Side-chain replacements in a minibinder against the toxin RelE

The target is the addiction module toxin RelE of Methylocella silvestris.

Target sequence: MKAYRTRSFQREAKNDGVSDEDCAEALRRAERGLIDADLGGCLIKQRIPRGNRGAAKGSSAIIFYKREEIAVYLHIFPKSGKANLTRSELEAYRAFAQELEKLTAEKFEELVAKKGWRELQI

Starting binder sequence: MTEEEILREFFRYYLIEKLLKKKGISKEEIEKVVENKNIRSFFHEIAEIVLEKEFEKFLKSIQ

Backbone model:
């Protein structure tokens, strides 16, 4: 399984105080079959609990996800902001997910090396 | 904003429209979707990657 975060996602995560481990935990749940919402088109929404005492609701992430193959973190919904994508937004994310599905492993490594993407250690 | 930065921004919107219209998403829907700054930033990033050849050609044309 390979997991990546776009440059845009990394900025959103920093602004919202979401750590690498918070993201990794959300993905580990998905790999066990615990998917919080299946959005279709290889997109999932996973809750990201904040901190280790998480009684409070955390952020949620939109992830391009193919089990046992690849995950790409695309968007984050902060606690105090927008809770869900609109229908039009979801359709647009699905269109981009179709394009991401066409990319090779070599291309993802290039994105890490040259375009500010980062691999997430699971 | 410089003239070059303005031209790059318009071209990024062009790339987004090119990709999303190919998938059947209307211009009006695209305009609503990109009002959200974070969604727009993600779409700019992905469009530049997916349409890299077109983006590189555009960059050369403004130099």
């Amino acid at each position: 399984m390979k997991a990546y975060r776009t440059r845009s996602f990394q900025r959103e995560a920093k602004n919202d105080g979401v750590s690498d481990e918070d993201c990794a935990e959300a993905l580990r749940r998905a790999e066990r079959g615990l998917i919080d919402a299946d959005l279709g088109g290889c997109l999932i929404k996973q809750r990201i609990p904040r901190g280790n005492r998480g009684a409070a609701k955390g952020s949620s992430a939109i992830i391009f996800y193919k089990r046992e193959e690849i995950a790409v973190y695309l968007h984050i919904f902060p606690k105090s902001g927008k809770a869900n994508l609109t229908r039009s937004e979801l359709e647009a994310y699905r269109a981009f997910a179709q394009e991401l599905e066409k990319l090779t492993a070599e291309k993802f490594e290039e994105l890490v090396a040259k375009k500010g993407w980062r691999e997430l250690q699971i | 904003m410089t003239e070059e930065e303005i031209l790059r921004e318009f071209f990024r919107y062009y790339l987004i429209e090119k990709l999303l219209k190919k998938k059947g998403i209307s211009k009006e829907e695209i305009e609503k979707v990109v009002e959200n700054k974070n969604i727009r930033s993600f779409f700019h990033e992905i469009a530049e990657i997916v349409l890299e050849k077109e983006f590189e050609k555009f960059l050369k044309s403004i130099q």

All structures and effects on binding described here are computed rather than measured, and may be mistaken.

(1) The first mutant has methionine in place of Ile16, a residue of the binder's first helix with no steady target contact. It is a better predicted binder than the starting sequence and becomes the working design. Met16 reaches the target's Phe96, probably helped by its longer, unbranched side chain, although contacts also shift elsewhere.

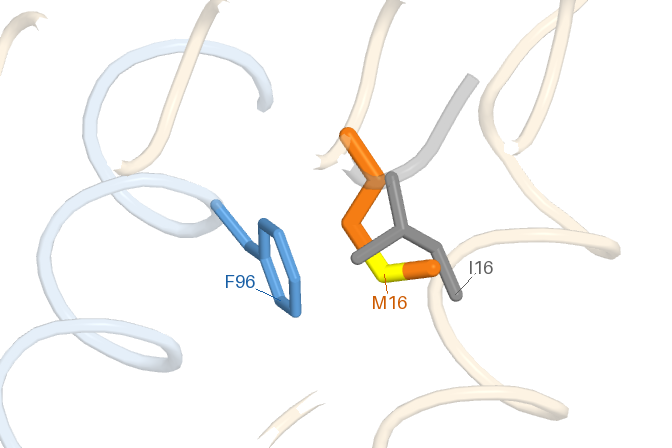
Methionine in place of Ile16 beside target Phe96, with the old side chain gray, the new one orange and target residues blue, as in all the close-ups. Here and below, any dashes link polar atoms that lie close in one sampled model; the discussion ignores those that don't recur across predictions.

(2) Also in the first helix, leucine takes the place of Tyr14, which has no steady target contact, and alanine that of Lys23, which lies against target Ala95 and hydrogen-bonds to Gln98. The mutant is predicted to bind more tightly, and both replacements join the working design. Leu14 makes no contact and Ala23 only grazes Ala95, but the binder's Leu20 and Ile25 now meet target Phe96 and Ala92. Trimming the lysine may let them settle closer, though neither replacement is tested alone.

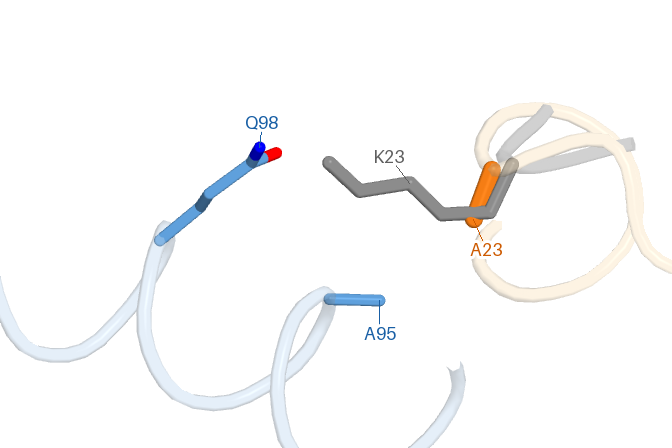
Alanine in place of Lys23, with target Ala95 and Gln98.

(3) Aspartate is put in place of Glu52, which forms a salt bridge from the binder's fourth helix to target Lys107 while lying near the like-charged Glu110. The result is a poorer predicted binder, and glutamate stays. Asp52 keeps both the bridge and the unfavorable neighbor, so its contacts do not explain the loss.

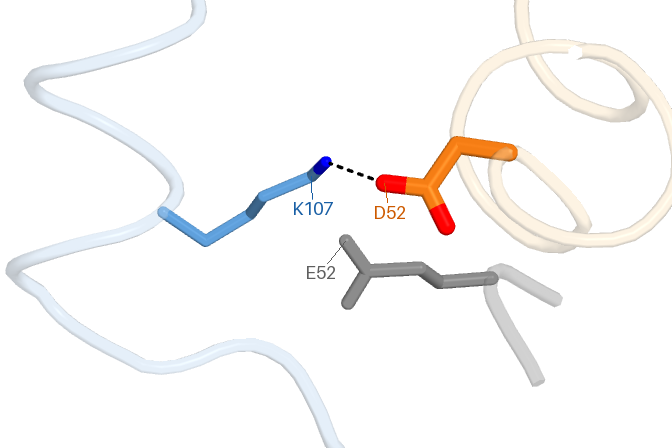
Aspartate in place of Glu52, with target Lys107.

(4) The next mutant carries tryptophan in place of Glu52, the partner of target Lys107. Predicted binding is about the same, and the working design stands. The indole rests against Lys107, while the salt bridge and the repulsion from target Glu110 both disappear, perhaps offsetting each other.

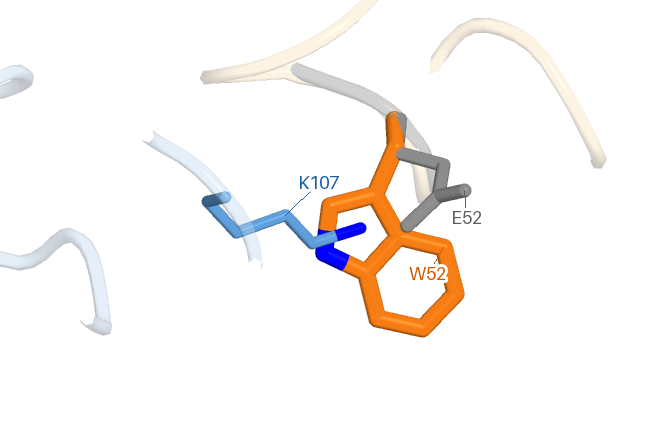
Tryptophan in place of Glu52, with target Lys107.

(5) Glycine replaces Ala23, which grazes target Ala95, and glutamine replaces Asn38, which lies in the third helix against the target's strand residue His75. The pair makes little difference to predicted binding and is not kept. Gly23 brushes target Glu91, while Gln38 touches Glu12 and His75 and hydrogen-bonds to the Ile76 backbone. Losses elsewhere, including the bond from binder Glu45 to target Ser8, may cancel these gains.

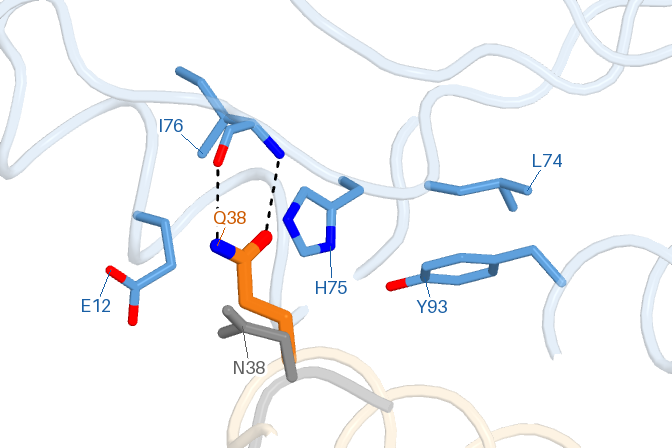
Glutamine in place of Asn38, with target Glu12, Leu74, His75, Ile76 and Tyr93.

(6) This mutant has alanine in place of Leu19, which covers target Phe96 and Glu99, and tryptophan in place of Ala23, at the edge of target Ala95. It is predicted to bind far more weakly and is set aside. Ala19 loses contact, while Trp23 spreads over Ala95, Phe96 and Glu99, hydrogen-bonding to the last. The binder's Leu20 also leaves Phe96, suggesting that the large ring cannot substitute for the fit of the leucines.

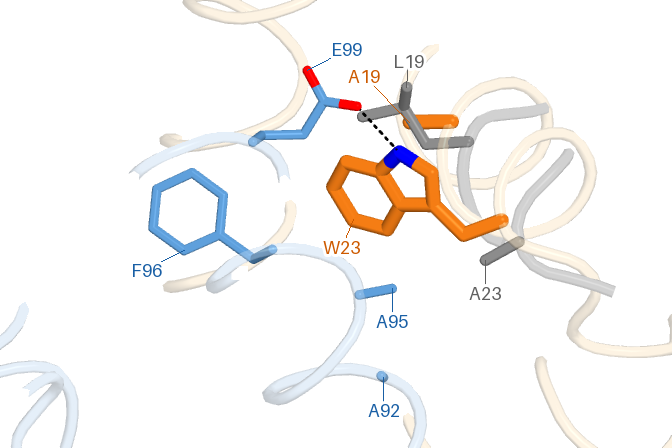
Tryptophan in place of Ala23 and alanine in place of Leu19, with target Ala92, Ala95, Phe96 and Glu99 and the old binder laid onto the new pose.

(7) In the third helix, methionine stands in place of Phe43, which touches target Phe96, and phenylalanine in place of Glu45, which hydrogen-bonds to the backbone of target Arg7 and Ser8 and to the Ser8 and Trp117 side chains. A much poorer predicted binder results, and neither replacement is kept. Met43 still reaches Phe96, but Phe45 merely leans on Trp117. The lost hydrogen bonds are a plausible cause, as is the loss of an aromatic partner for Phe96.

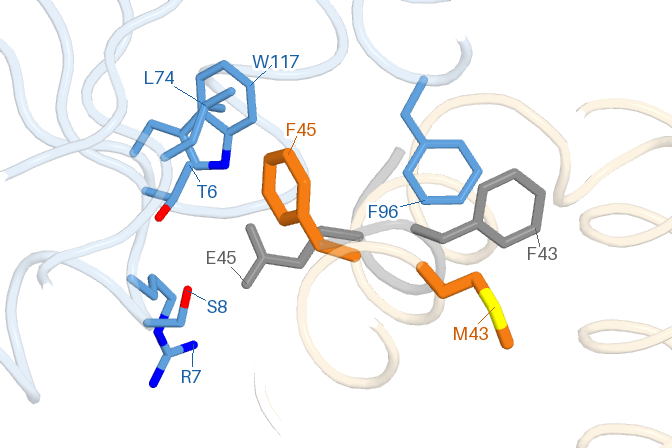
Phenylalanine in place of Glu45 and methionine in place of Phe43, with target Thr6, Arg7, Ser8, Leu74, Phe96 and Trp117.

(8) Proline is tried in place of Glu52, the residue bridging to target Lys107. Predicted binding is essentially unchanged, and glutamate remains. Pro52 has no steady target contact, so the salt bridge appears dispensable, which leaves the penalty for aspartate unexplained.

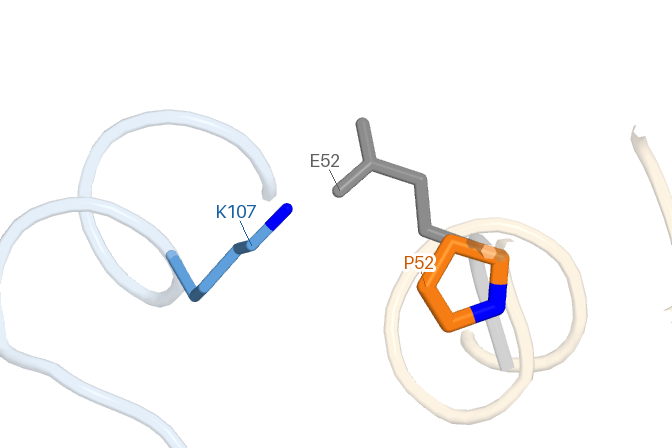
Proline in place of Glu52, with target Lys107.

(9) Valine takes the place of Ile49, which lies in the third helix against target Lys107, Leu111 and Lys115, and phenylalanine that of Leu51, a loop residue just within reach of target Glu99. This mutant is a better predicted binder and becomes the working design. Val49 keeps its predecessor's partners and adds Glu110, while Phe51 lies against Glu99. The binder's Phe42 also gains target Trp117. The ring's broader surface may help, but the two replacements cannot be separated here.

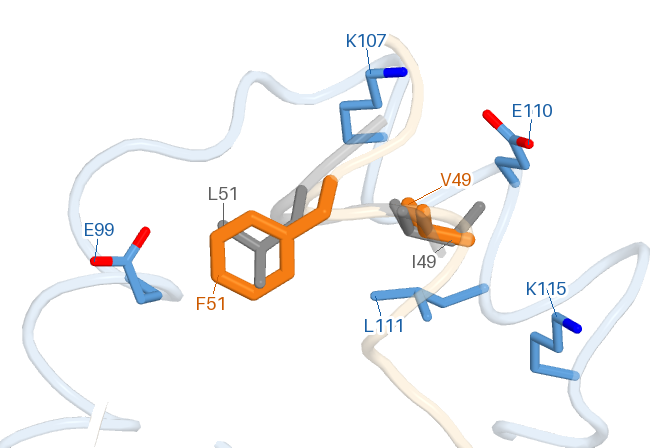
Valine in place of Ile49 and phenylalanine in place of Leu51, with target Glu99, Lys107, Glu110, Leu111 and Lys115.

(10) Arginine is placed at Val33, which sits in the second helix against target Ser88. The mutant is predicted to bind much more weakly, so valine stays. Arg33 still touches Ser88, but binder Asn38 loses its bond to target Glu12 and its close fit against His75, and binder Ile39 leaves target Tyr93. The larger side chain may disturb the seating of the neighboring helix.

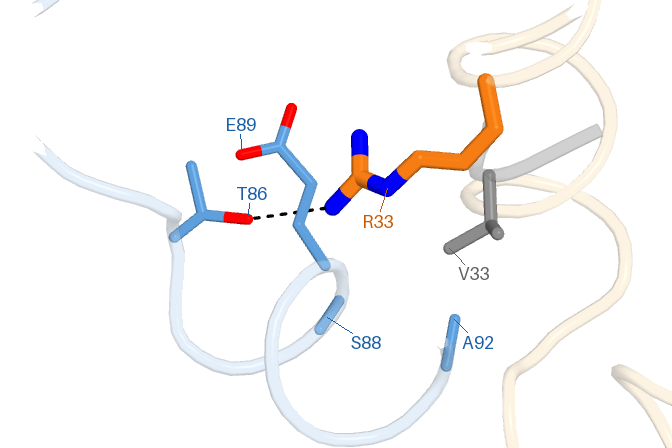
Arginine in place of Val33, with target Thr86, Ser88, Glu89 and Ala92.

(11) Isoleucine replaces both Val33, beside target Ser88, and Val49, among target Lys107, Glu110, Leu111 and Lys115. The outcome is a poorer predicted binder, and both valines remain. Ile33 extends to target Glu89, and Ile49 shifts to Leu111 and Trp117. The binder's Asn36 and Asn38 lose their hydrogen bonds to target Glu89 and Glu12, which would fit crowding at position 33, although that replacement is not isolated.

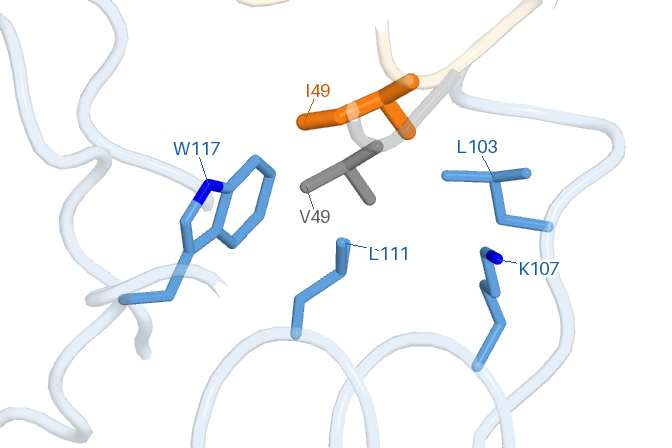
Isoleucine in place of Val49, with target Leu103, Lys107, Leu111 and Trp117 and the old binder laid onto the new pose.

(12) Isoleucine in place of Val49, at the same target patch around Leu111, is now paired with aspartate in place of Ser41, which skims target Ser8. Predicted binding stays about level, and the working design is retained. Ile49 keeps the valine's partners. Asp41 forms a salt bridge with target Arg11, perhaps offset by binder Lys37 lying near the same positive charge. Position 49 seems to accept either branched residue, pointing tentatively to position 33 in the previous mutant.

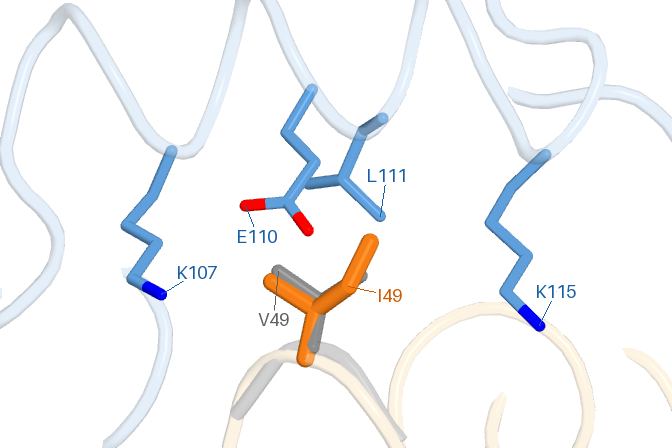
Isoleucine in place of Val49, with target Lys107, Glu110, Leu111 and Lys115.

(13) Tyrosine takes the place of Leu20, which touches target Ala92 and Phe96, and methionine that of Phe43, another partner of Phe96. Binding is predicted to be far weaker, and the pair is dropped. Both new residues reach Phe96, but Tyr20 misses Ala92, binder Ile39 leaves Phe96, and binder Glu45 loses its bond to the target's Arg7 backbone. Both mutants with Met43 fare badly, suggesting that the phenylalanine matters, though the tyrosine's hydroxyl may also suit this nonpolar patch poorly.

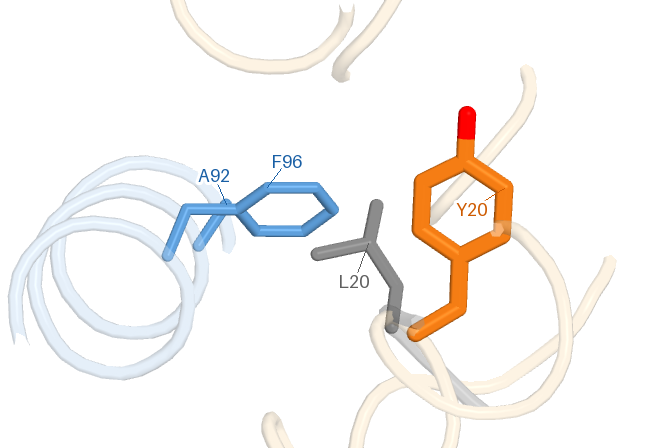
Tyrosine in place of Leu20, with target Ala92 and Phe96.

(14) Leucine is put in place of Glu48, a third-helix residue in only faint contact with target Lys115. This is a far poorer predicted binder and is not kept. Leu48 has no steady target contact, the binder's Val49 and Val50 lose target Lys107 and Glu99, and binder Arg12 comes near Lys115. The glutamate may balance these positive charges, though its own contacts hardly account for so large an effect.

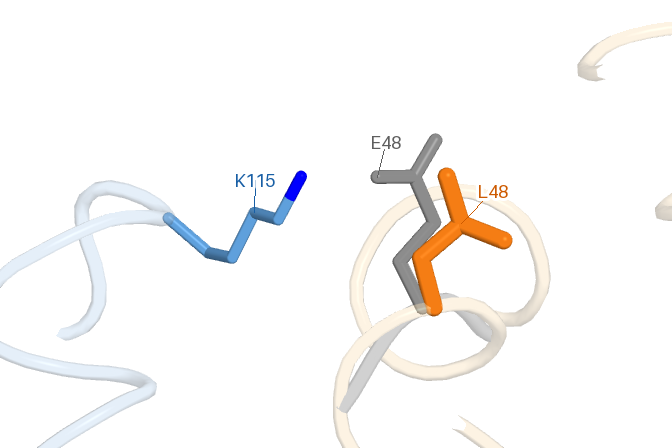
Leucine in place of Glu48, with target Lys115.

(15) This mutant has methionine in place of Phe42, which lies among target Thr6, Leu74, Phe96 and Trp117, and threonine in place of Glu45, which bonds to Trp117 and the Arg7 and Ser8 backbone. It is predicted to bind more weakly, and the working design stands. Met42 keeps Leu74 and Phe96 and adds Tyr93, but loses Thr6 and Trp117. Thr45 touches only target Lys115, probably being too short for the glutamate's hydrogen bonds. Either change could be responsible.

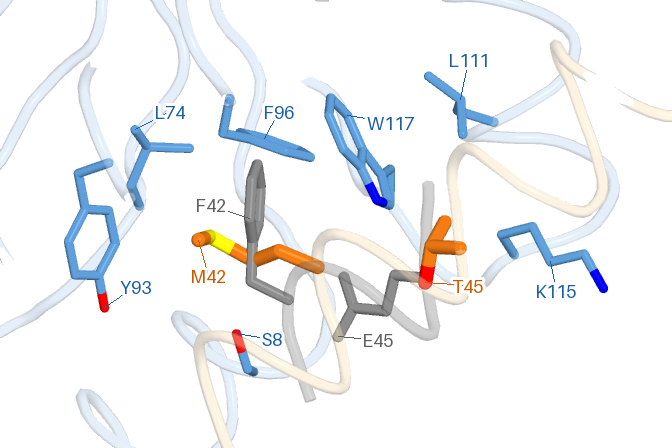
Methionine in place of Phe42 and threonine in place of Glu45, with target Ser8, Leu74, Tyr93, Phe96, Leu111, Lys115 and Trp117.

(16) Alanine replaces Leu15, which has no steady target contact, and serine replaces Asn38, which hydrogen-bonds to target Glu12 and His75. The mutant is a poorer predicted binder and is discarded. Ser38 preserves those bonds and Ala15 remains out of contact, so neither offers a direct explanation. Binder Leu20 does lose target Phe96, hinting that Leu15 may support the first helix.

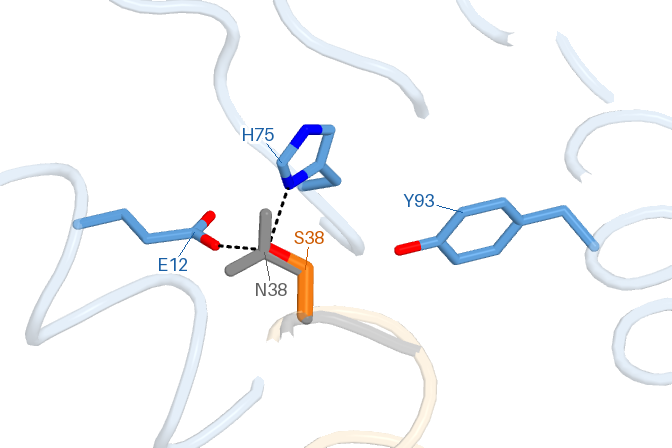
Serine in place of Asn38, with target Glu12, His75 and Tyr93.

(17) Phenylalanine stands in place of Leu20, against target Ala92 and Phe96, and lysine in place of Glu29, which hydrogen-bonds from the second helix to target Ser88. Predicted binding hardly moves, and neither is carried forward. Phe20 keeps both partners, while Lys29 touches Ser88 without the bond. Position 20 apparently has room for a nonpolar ring, so size alone is unlikely to explain the tyrosine mutant.

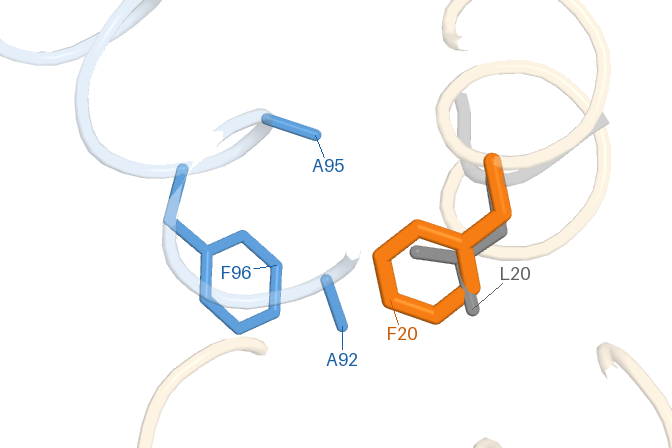
Phenylalanine in place of Leu20, with target Ala92, Ala95 and Phe96.

(18) Arginine replaces both Leu19, which covers target Phe96 and Glu99, and Asn36, a loop residue hydrogen-bonded to target Glu89. The mutant is predicted to bind far more weakly and is not adopted. Arg19 touches only target Ala95, and binder Leu20 also leaves Phe96. Arg36 forms a salt bridge with Glu89 but lies near the like-charged target Lys82. As with Ala19, uncovering Phe96 is a likely cause, although Leu19 is never replaced alone.

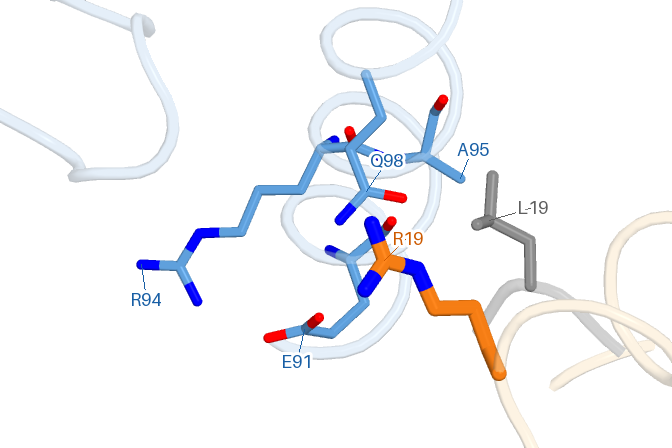
Arginine in place of Leu19, with target Glu91, Arg94, Ala95 and Gln98 and the old binder laid onto the new pose.

The best design overall is the ninth mutant, which carries Leu14, Met16, Ala23, Val49 and Phe51. It is a far better predicted binder than the starting sequence, and its interface is modelled with confidence.

Final binder sequence: MTEEEILREFFRYLLMEKLLKKAGISKEEIEKVVENKNIRSFFHEIAEVVFEKEFEKFLKSIQ

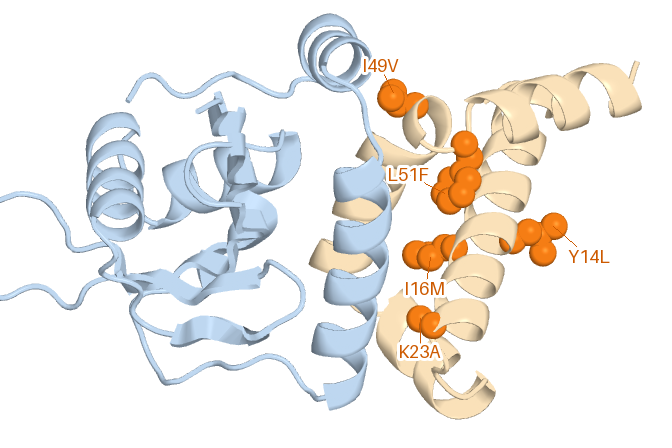
The whole final complex, with the target pale blue, the binder pale orange and the side chains that differ from the start shown as orange spheres.

Against this target, the predictions favor nonpolar cover for the helix face bearing Ala92, Tyr93 and Phe96. The binder supplies it through Leu19, Leu20, Ile39, Phe42 and Phe43, with phenylalanine apparently acceptable at 20. Methionine is favored over isoleucine at binder position 16, although its contact with Phe96 is not steady in the final design. Further along, valine or isoleucine at 49 suits the target's Leu111 patch, and phenylalanine at 51 lies against target Glu99.

Around this core, the predictions favor Glu45 for its bonds to target Trp117 and the Arg7 and Ser8 backbone, Asn36 facing target Glu89, and a polar residue such as Asn38 facing target Glu12 and His75. They also favor a small residue at binder position 23, valine at 33 and glutamate at 48, while 52 tolerates very different side chains, though not aspartate. The clearest replacements to avoid are arginine at 33 and leucine at 48. Evidence from paired replacements also weighs against giving up Leu19, Phe43 or Glu45, and a new salt bridge is no assurance of tighter predicted binding.